# Sequence Changes in a Minibinder against a Hemerythrin-like Domain-Containing Protein

The target was the hemerythrin-like domain-containing protein from *Thermodesulfobacterium geofontis*.

Target sequence: MRFFNWDENLATGIPECDLQHKKLINMFNAIYDSIRLNIDKKALKEALDSLIDYFDKHFAFEEKLMEKYQYPEINIHREEHKNFKEALNKILQNPNEEINFLEVLKFFKNWWFNHILTMDKKYGPFLEAKMKK

Starting binder sequence: DEEDFDKEFEKEGKKELRQFEDKFLKILRFAKPKGPDKDPSDKKYFERLEEYVEEYGELVLLDEEERLEEE

In silico complex, binder last:
């Protein structure tokens, strides 16, 4: 059983967004399996950092697309992205604690799964209609 | 004009994302664990890791095919 499963209920209907979501899900699964294989913690930190960098660019892609087509709820969507990045930075930038990679990955997955279902799927029908014009 | 914007926006976004994809794949390939023959549970887990790497490559190929069709 995979840590994070792609399901068609996750599809936004925007091909590039759905492709990026699928690539991210594979990154989650690869990191989860790497944790279980007891890969060196320096490498795990680098892999997690790379996942976070990918999310940064993914969020920017979504926000630029929403901005181009004047999606009405873009400000709420941007704020969720911002709040998540702030929460994640607080967890990762604590110099007095070792990183619990599994706990961080679970937090990240659970937040993002809910974000797709409640926020990303909302922009899909709107953007699809606008992009068809 | 919308078509031109969409092509440029998609091209720029894909270029940035590929840089991070390459970094991620390099990390996985060089940080491989103890190998499948040391523990039966490790072998099964390692096989799943190989599946994810294969699927990731398929997603990259699909992305390139879509780009070529638009050209």
């Amino acid at each position: 059983m995979r840590f994070f499963n792609w399901d068609e209920n996750l599809a936004t209907g925007i091909p590039e967004c759905d492709l990026q979501h699928k690539k991210l899900i594979n990154m989650f699964n690869a990191i989860y399996d790497s944790i279980r294989l007891n890969i060196d913690k320096k490498a795990l930190k680098e892999a997690l950092d790379s996942l976070i960098d990918y999310f940064d660019k993914h969020f920017a892609f979504e926000e630029k697309l929403m901005e181009k087509y004047q999606y009405p709820e873009i400000n709420i969507h941007r704020e969720e992205h911002k709040n998540f990045k702030e929460a994640l930075n607080k967890i990762l930038q604590n110099p007095n604690e070792e990183i619990n990679f599994l706990e961080v990955l679970k937090f990240f997955k659970n937040w993002w799964f809910n974000h797709i279902l409640t926020m990303d799927k909302k922009y899909g029908p709107f953007l699809e209609a606008k992009m068809k014009k | 004009d919308e078509e031109d914007f969409d092509k440029e926006f998609e091209k720029e976004g894909k270029k940035e994302l590929r840089q991070f994809e390459d970094k991620f794949l390099k990390i996985l390939r060089f940080a491989k664990p103890k190998g499948p023959d040391k523990d039966p549970s490790d072998k099964k887990y390692f096989e799943r890791l190989e599946e994810y790497v294969e699927e990731y490559g398929e997603l990259v190929l699909l992305d390139e095919e879509e780009r070529l069709e638009e050209e």

All structures and binding outcomes described here were computed by a structure prediction model; none was measured.

## Glutamate 2 to proline, phenylalanine 24 to tyrosine, arginine 48 to glutamine

Glu2 and Phe24 sat in the binder's first helix and Arg48 in its second. The starting design, which was the first working design, had no confidently predicted placement on the target, so what these residues touched was unknown.

On the target, the three swaps together were a probable impairment, by prediction, and the working design was kept. The variant had no dependable placement either. One plausible factor was the polar hydroxyl that tyrosine adds to an otherwise apolar ring, but the swaps were not separated.

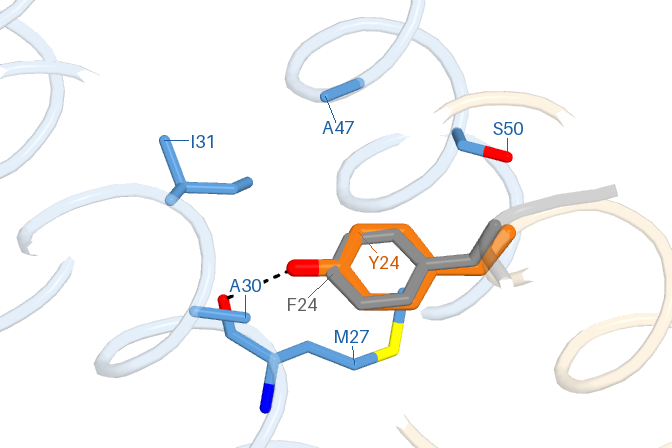
Phenylalanine 24 to tyrosine, with the old side chain gray, the new one orange, and the target's Met27, Ala30, Ile31, Ala47 and Ser50 blue. Throughout, dashed lines are the polar contacts of just the one model drawn; only those that persist from model to model count as bonds in the text.

## Glutamate 21 to isoleucine, phenylalanine 24 to glutamine, aspartate 63 to asparagine

Glu21 and Phe24 lay in helix 1 and Asp63 in helix 2. Their contacts in the working design were still unknown.

The binder bearing these swaps was predicted to stick to the target worse than the working design, which stayed in place. No contacts could be read for the new residues. The variant gave up two negative charges and an aromatic ring, and any of these losses may have mattered.

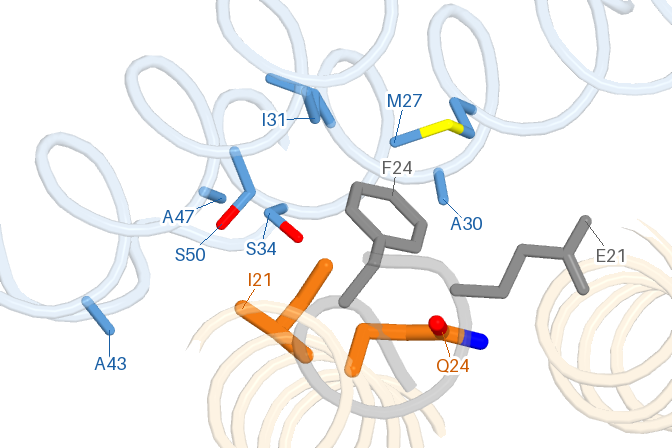
Phenylalanine 24 to glutamine and glutamate 21 to isoleucine, near the target's Met27, Ala30, Ile31, Ser34, Ala43, Ala47 and Ser50.

## Glutamate 21 to aspartate

This single swap in helix 1 shortened an acidic side chain whose partner on the target, if any, was not known.

For binding to the target, the predicted direction was neither up nor down, and the working design was retained. The placement remained uncertain. The likely reason for the small effect is that aspartate keeps the negative charge of glutamate.

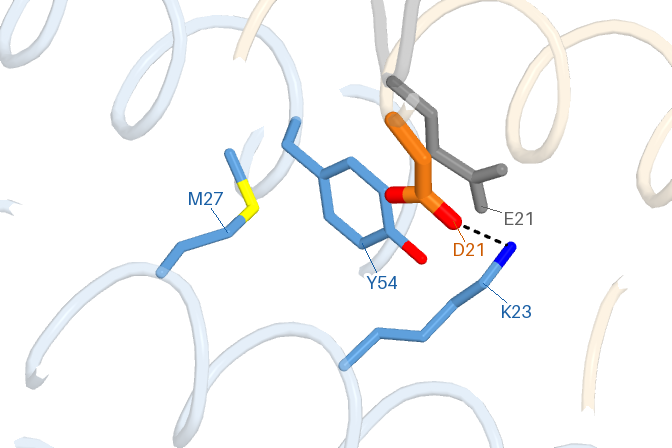
Glutamate 21 to aspartate, near the target's Lys23, Met27 and Tyr54.

## Isoleucine 27 to lysine, leucine 49 to asparagine, aspartate 63 to glutamine

Ile27 belonged to helix 1, Leu49 and Asp63 to helix 2. None had a contact that could be assigned with confidence.

The variant was modelled as a likely looser binder than the working design, so it was not carried forward. Its contacts were equally unclear. Two apolar side chains had become polar or charged, which may have weakened packing against the target or within the binder itself.

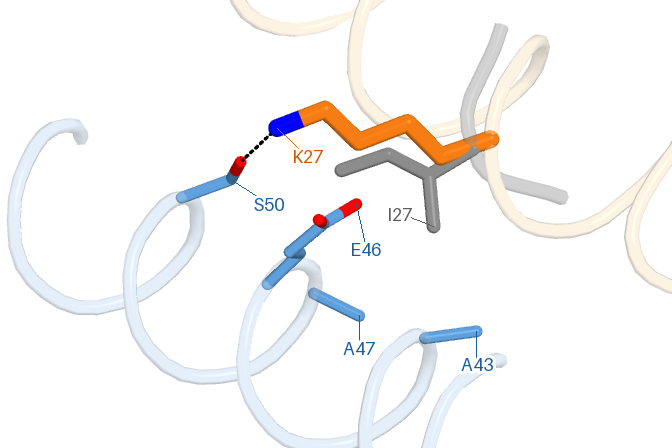
Isoleucine 27 to lysine, near the target's Ala43, Glu46, Ala47 and Ser50.

## Phenylalanine 24 to asparagine

Here position 24 of helix 1 was changed alone. What Phe24 touched in the working design was still unresolved.

On the target, this was a probable impairment, again by prediction, and Phe24 was kept. No reliable contacts emerged for Asn24. Since nothing else changed, the loss belongs to this swap, and it suggests that a small polar amide could not replace a large apolar ring.

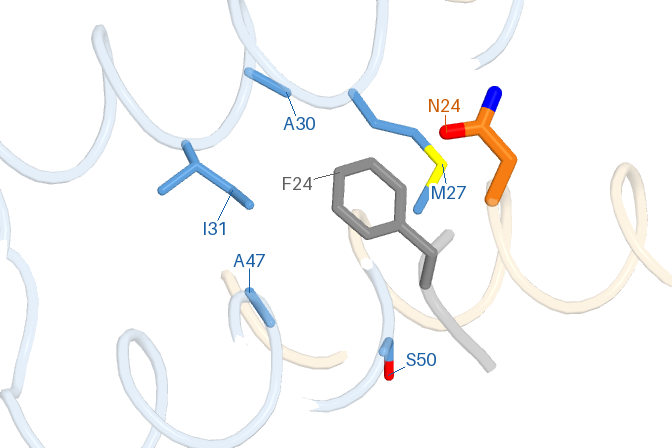
Phenylalanine 24 to asparagine, near the target's Met27, Ala30, Ile31, Ala47 and Ser50.

## Leucine 17 to valine, lysine 34 to tryptophan, leucine 49 to asparagine

Leu17 sat in helix 1, Lys34 in the loop between the helices and Leu49 in helix 2, all without a dependable contact.

The binder bearing these swaps was expected to stick to the target less well than the working design, which went forward unchanged. The contacts offered no explanation. Valine is smaller than leucine and asparagine is polar, so lost apolar packing is one possibility.

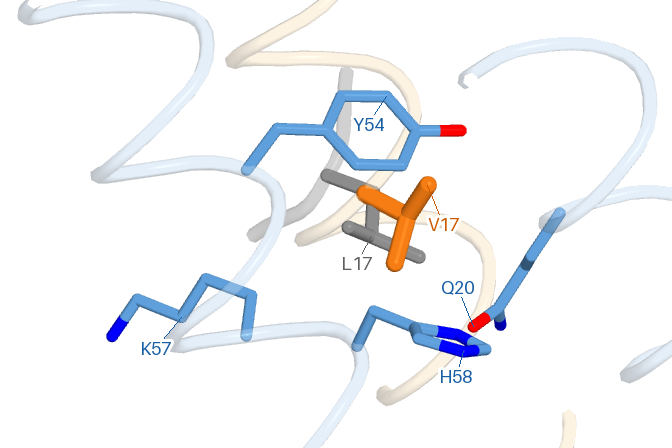
Leucine 17 to valine, near the target's Gln20, Tyr54, Lys57 and His58.

## Phenylalanine 9 to isoleucine, leucine 17 to phenylalanine, glutamate 21 to valine

All three residues lay along helix 1, and their contacts in the working design were not known.

For binding to the target, the predicted direction was downward, and the working design stood. With no confident placement, the cause remained open. Valine removed the charge of Glu21, which may have contributed, as might the bulkier ring at position 17.

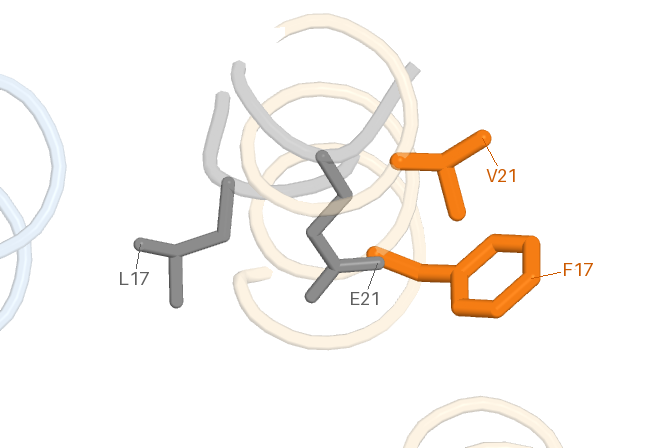
Leucine 17 to phenylalanine and glutamate 21 to valine, with the old binder laid onto the new pose and no target residue close enough to be drawn.

## Glutamate 16 to threonine, phenylalanine 20 to asparagine, phenylalanine 24 to histidine

These swaps also fell in helix 1, at positions whose target contacts were undetermined.

The variant was computed to be a likely looser binder than the working design and was set aside. No contacts could be trusted. Two apolar rings had given way to polar side chains, a probable cost if either ring was buried.

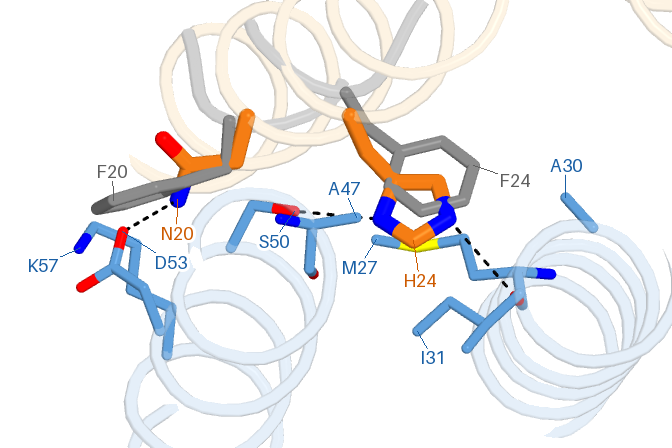
Phenylalanine 24 to histidine and phenylalanine 20 to asparagine, near the target's Met27, Ala30, Ile31, Ala47, Ser50, Asp53 and Lys57.

## Phenylalanine 5 to aspartate, phenylalanine 9 to aspartate, leucine 59 to aspartate

Phe5 and Phe9 were near the start of helix 1 and Leu59 was in helix 2. Their surroundings on the target were unknown.

On the target, the trio was a probable impairment, according to the prediction, and the working design was kept. The placement was no clearer. Three apolar side chains had become charged at once, which may have cost more packing than the new charges repaid.

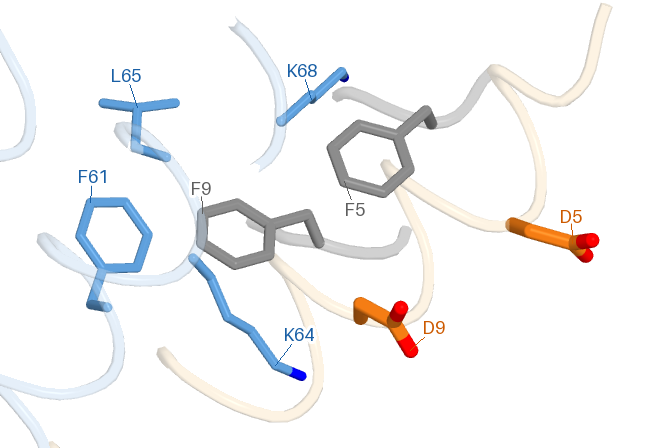
Phenylalanine 9 to aspartate and phenylalanine 5 to aspartate, near the target's Phe61, Lys64, Leu65 and Lys68.

## Phenylalanine 5 to glutamate, phenylalanine 20 to isoleucine, arginine 48 to lysine

Phe5 and Phe20 occupied helix 1 and Arg48 helix 2. As before, no contact could be assigned to them.

The binder bearing these swaps was predicted to stick to the target far better than the working design, and it became the new one. Contacts could now be read: Ile20 packed against the target's Ser50, Asp53 and Tyr54, Lys48 came only lightly against Asp33, and Glu5 held no steady contact. Isoleucine's apolar bulk probably suited position 20, but the gain cannot be assigned to one swap.

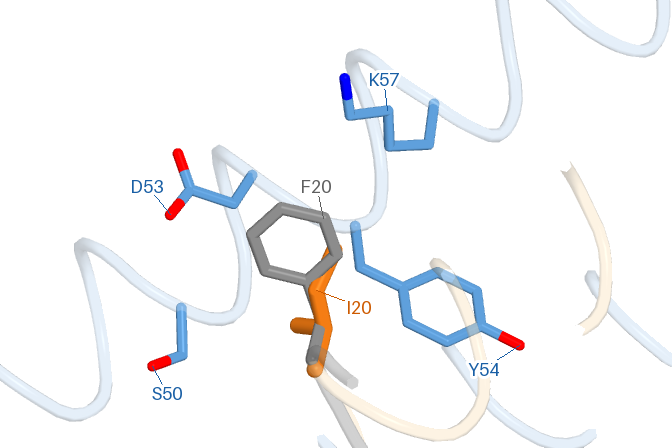
Phenylalanine 20 to isoleucine, near the target's Ser50, Asp53, Tyr54 and Lys57.

## Aspartate 6 to leucine

In helix 1 of the working design, Asp6 formed a salt bridge with the target's Lys64 and lay against Lys68.

For binding to the target, the predicted direction was flat, and the working design kept Asp6. Leu6 packed against Lys68 and Tyr69. Elsewhere, Lys48 gained a salt bridge with Asp33, while Tyr52 lost its contacts with Asn26. The new apolar packing may have roughly offset the lost charge pairing.

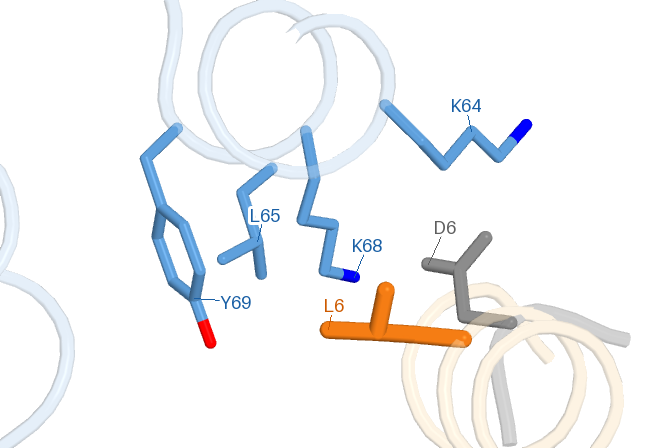
Aspartate 6 to leucine, near the target's Lys64, Leu65, Lys68 and Tyr69.

## Leucine 17 to alanine, tyrosine 45 to glutamine, glutamate 55 to lysine

Leu17, in helix 1, packed against the target's Gln20, Tyr54 and Lys57. In helix 2, Tyr45 covered Leu37 and Ile39, and Glu55 made a salt bridge with Arg2.

The variant was modelled as a likely much looser binder than the working design, which was retained. Its placement was no longer confident, so no new contacts could be read. Lost apolar bulk and a positive charge facing Arg2 are both plausible causes, and their shares are unknown.

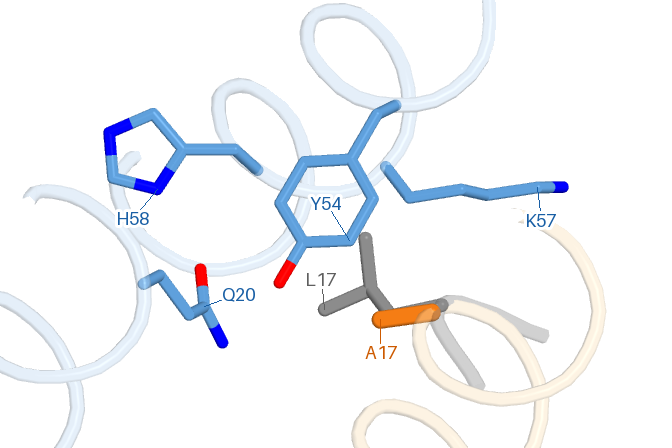
Leucine 17 to alanine, near the target's Gln20, Tyr54, Lys57 and His58.

## Phenylalanine 9 to leucine, leucine 17 to tyrosine, valine 60 to alanine

Phe9 packed against the target's Lys64 and Leu17 against Gln20, Tyr54 and Lys57, both from helix 1. Val60, in helix 2, made only light contact with Lys23.

On the target, these swaps were a probable impairment, as predicted, and the working design remained. Tyr17 added contact with His58 and hydrogen bonds to Gln20 and the backbone of Lys57. Leu9, however, met Lys64 only lightly, and Ala60 lost Lys23. The smaller side chains at 9 and 60 may have outweighed the gains at 17.

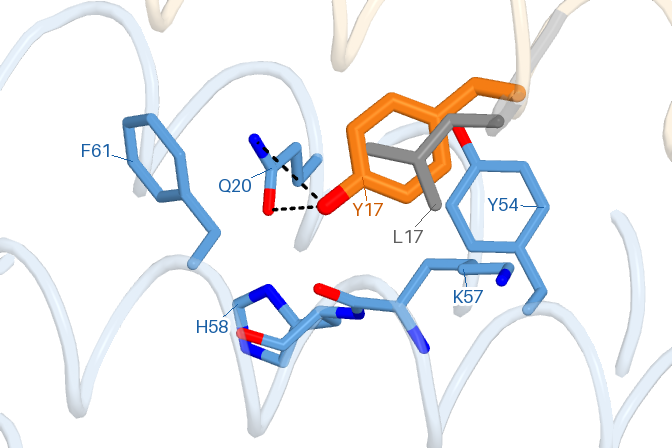
Leucine 17 to tyrosine, near the target's Gln20, Tyr54, Lys57, His58 and Phe61.

## Leucine 17 to isoleucine, lysine 48 to tyrosine, valine 60 to isoleucine

Leu17 still packed against Gln20, Tyr54 and Lys57 of the target. From helix 2, Lys48 lightly met Asp33 and Val60 lightly met Lys23.

The binder bearing these swaps was predicted to stick to the target worse than the working design, and none was adopted. Ile17 no longer reached Lys57, Tyr48 met Leu37 instead of Asp33, and Ile60 behaved like valine. Tyr52 also lost hydrogen bonds to Asn26 and Asp33. Removing the positive charge near Asp33 may have hurt, though the swaps were not isolated.

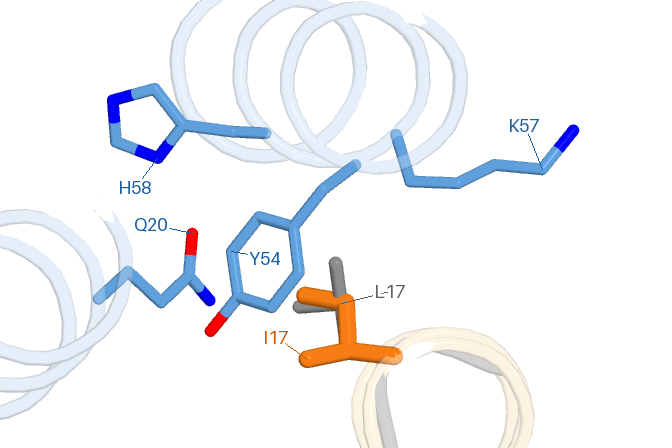
Leucine 17 to isoleucine, near the target's Gln20, Tyr54, Lys57 and His58.

## Alanine 31 to isoleucine

Ala31, at the end of helix 1, packed against the target's Ile39.

For binding to the target, the predicted direction was downward, and alanine was kept. Ile31 touched Ser34 as well as Ile39, but the binder shifted on the target, and Tyr45 lost its packing on Leu37 and Ile39. The larger side chain was probably too bulky for this spot, despite its added contact.

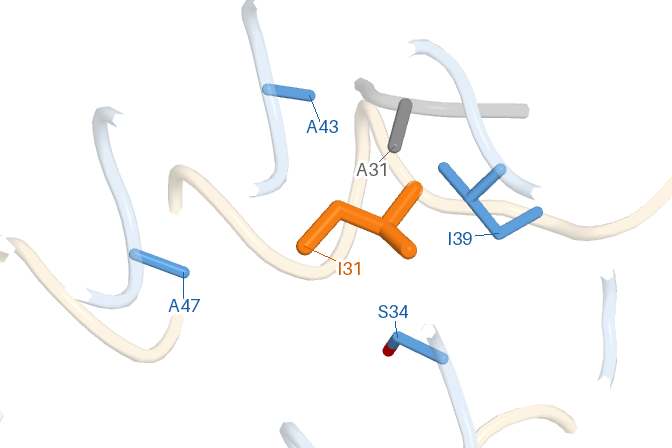
Alanine 31 to isoleucine, near the target's Ser34, Ile39, Ala43 and Ala47.

## Glutamate 16 to glycine, isoleucine 20 to phenylalanine, glutamate 55 to aspartate

In helix 1, Glu16 grazed the target's Lys57 and Ile20 packed against Ser50, Asp53 and Tyr54. In helix 2, Glu55 paired with Arg2.

The variant was computed to be a likely looser binder than the working design, which was left unchanged. Gly16 had no steady contact, Phe20 met Asp53 and Lys57 but not Ser50 or Tyr54, and Asp55 kept the salt bridge. Glycine's flexibility within a helix may have contributed, as may the altered packing at 20.

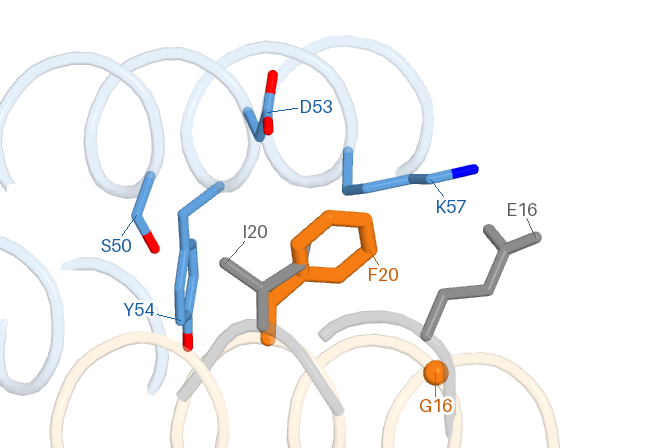
Isoleucine 20 to phenylalanine and glutamate 16 to glycine, near the target's Ser50, Asp53, Tyr54 and Lys57.

## Lysine 34 to arginine

Lys34, in the loop between the helices, held no steady contact with the target.

On the target, this was a probable improvement, by prediction, and Arg34 entered the working design. Arg34 had no steady contact either. Tyr45 gained packing on Ser34, while Tyr52 lost contacts with Asn29 and Glu10 lost Phe61. These contacts do not explain the gain; all that is certain is that the positive charge was preserved.

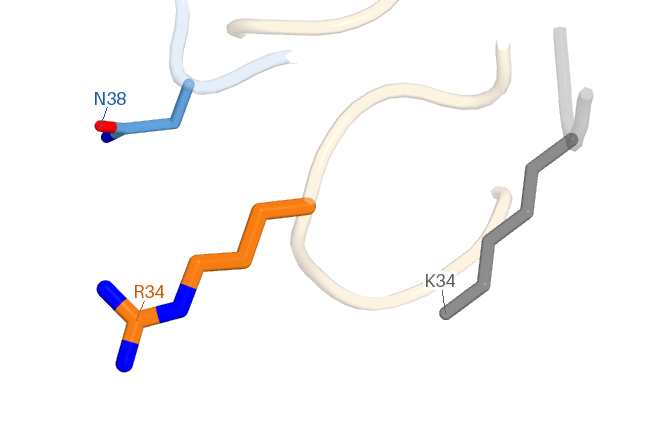
Lysine 34 to arginine, near the target's Asn38, with the old binder laid onto the new pose.

## Phenylalanine 9 to isoleucine, isoleucine 27 to leucine, leucine 62 to glutamate

In helix 1, Phe9 packed against the target's Lys64, and Ile27 against Ala43, Glu46 and Ala47. Leu62, in helix 2, had no steady target contact.

The binder bearing these swaps was predicted to stick to the target better than the working design and replaced it. Ile9 packed against Phe61, Lys64 and Leu65, Leu27 kept Glu46 and Ala47, and Glu62 touched nothing steadily. Nearby, Glu5 gained a salt bridge with Lys68, and Asp6 a hydrogen bond to Tyr69. Broader apolar contact at position 9 may have helped, but no swap was tested alone.

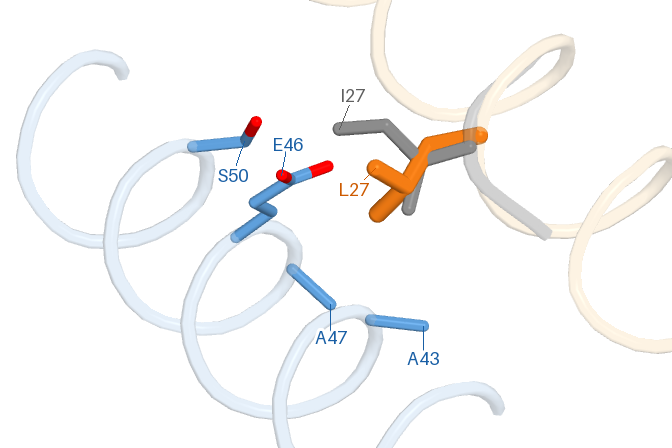
Isoleucine 27 to leucine, near the target's Ala43, Glu46, Ala47 and Ser50.

## Tyrosine 52 to alanine

Tyr52, in helix 2, packed against the target's Asn26, Met27 and Ala30.

For binding to the target, the predicted direction was steeply downward, and Tyr52 was kept. Ala52 touched only Ala30, and packing by Lys44, Tyr45 and Lys48 was lost as well. The likely reason is the loss of the large aromatic side chain, since this was the only swap.

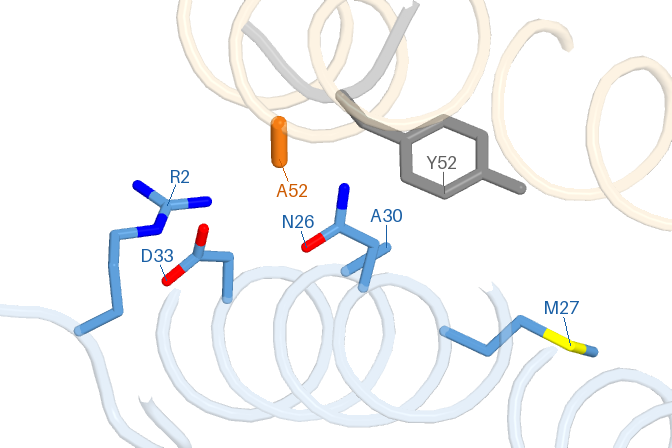
Tyrosine 52 to alanine, near the target's Arg2, Asn26, Met27, Ala30 and Asp33.

## The best design

The best-predicted design was the one carrying glutamate 5, isoleucine 9, isoleucine 20, leucine 27, arginine 34, lysine 48 and glutamate 62. It was predicted to bind far better than the starting design, with a confident interface.

Final binder sequence: DEEDEDKEIEKEGKKELRQIEDKFLKLLRFAKPRGPDKDPSDKKYFEKLEEYVEEYGELVLEDEEERLEEE

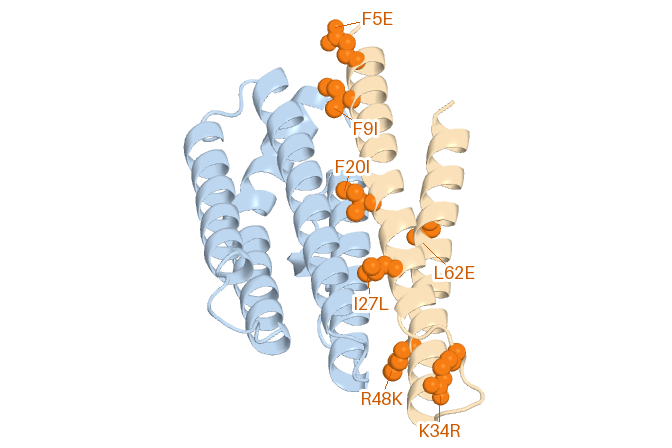
The whole final complex, with the target pale blue, the binder pale orange and the side chains that differ from the start shown as orange spheres.

## What this target wants from a binder

The predictions favor an apolar stripe along helix 1. Phe24 packed against the target's Met27, Ala30, Ile31, Ala47 and Ser50, and every polar or polar-bearing replacement accompanied a worse prediction; asparagine did so alone. Leu17 suited Gln20, Tyr54 and Lys57, and none of its replacements appeared in a better variant, though all came with other swaps. Isoleucine served at 20. At 9 it appeared in one losing and one winning combination, so its value may depend on its neighbors.

Helix 2 should supply aromatic side chains. Tyr52, on Asn26, Met27 and Ala30, has the clearest support. Tyr45, on Ser34, Leu37 and Ile39, was replaced only alongside other swaps.

Charges should oppose those of the target. Acids at 5, 6, 12 and 21 met Lys68, Lys64 and Lys23, and Glu55 met Arg2, while Lys48 lay by Asp33. Position 6 also tolerated leucine, and aspartate could stand in for glutamate at 21.

The predictions advise against polar side chains at 24, a small one at 52 and a bulky one at 31, where alanine fitted beside Ile39. More tentatively, they disfavor a positive charge at 55 and the loss of one at 48.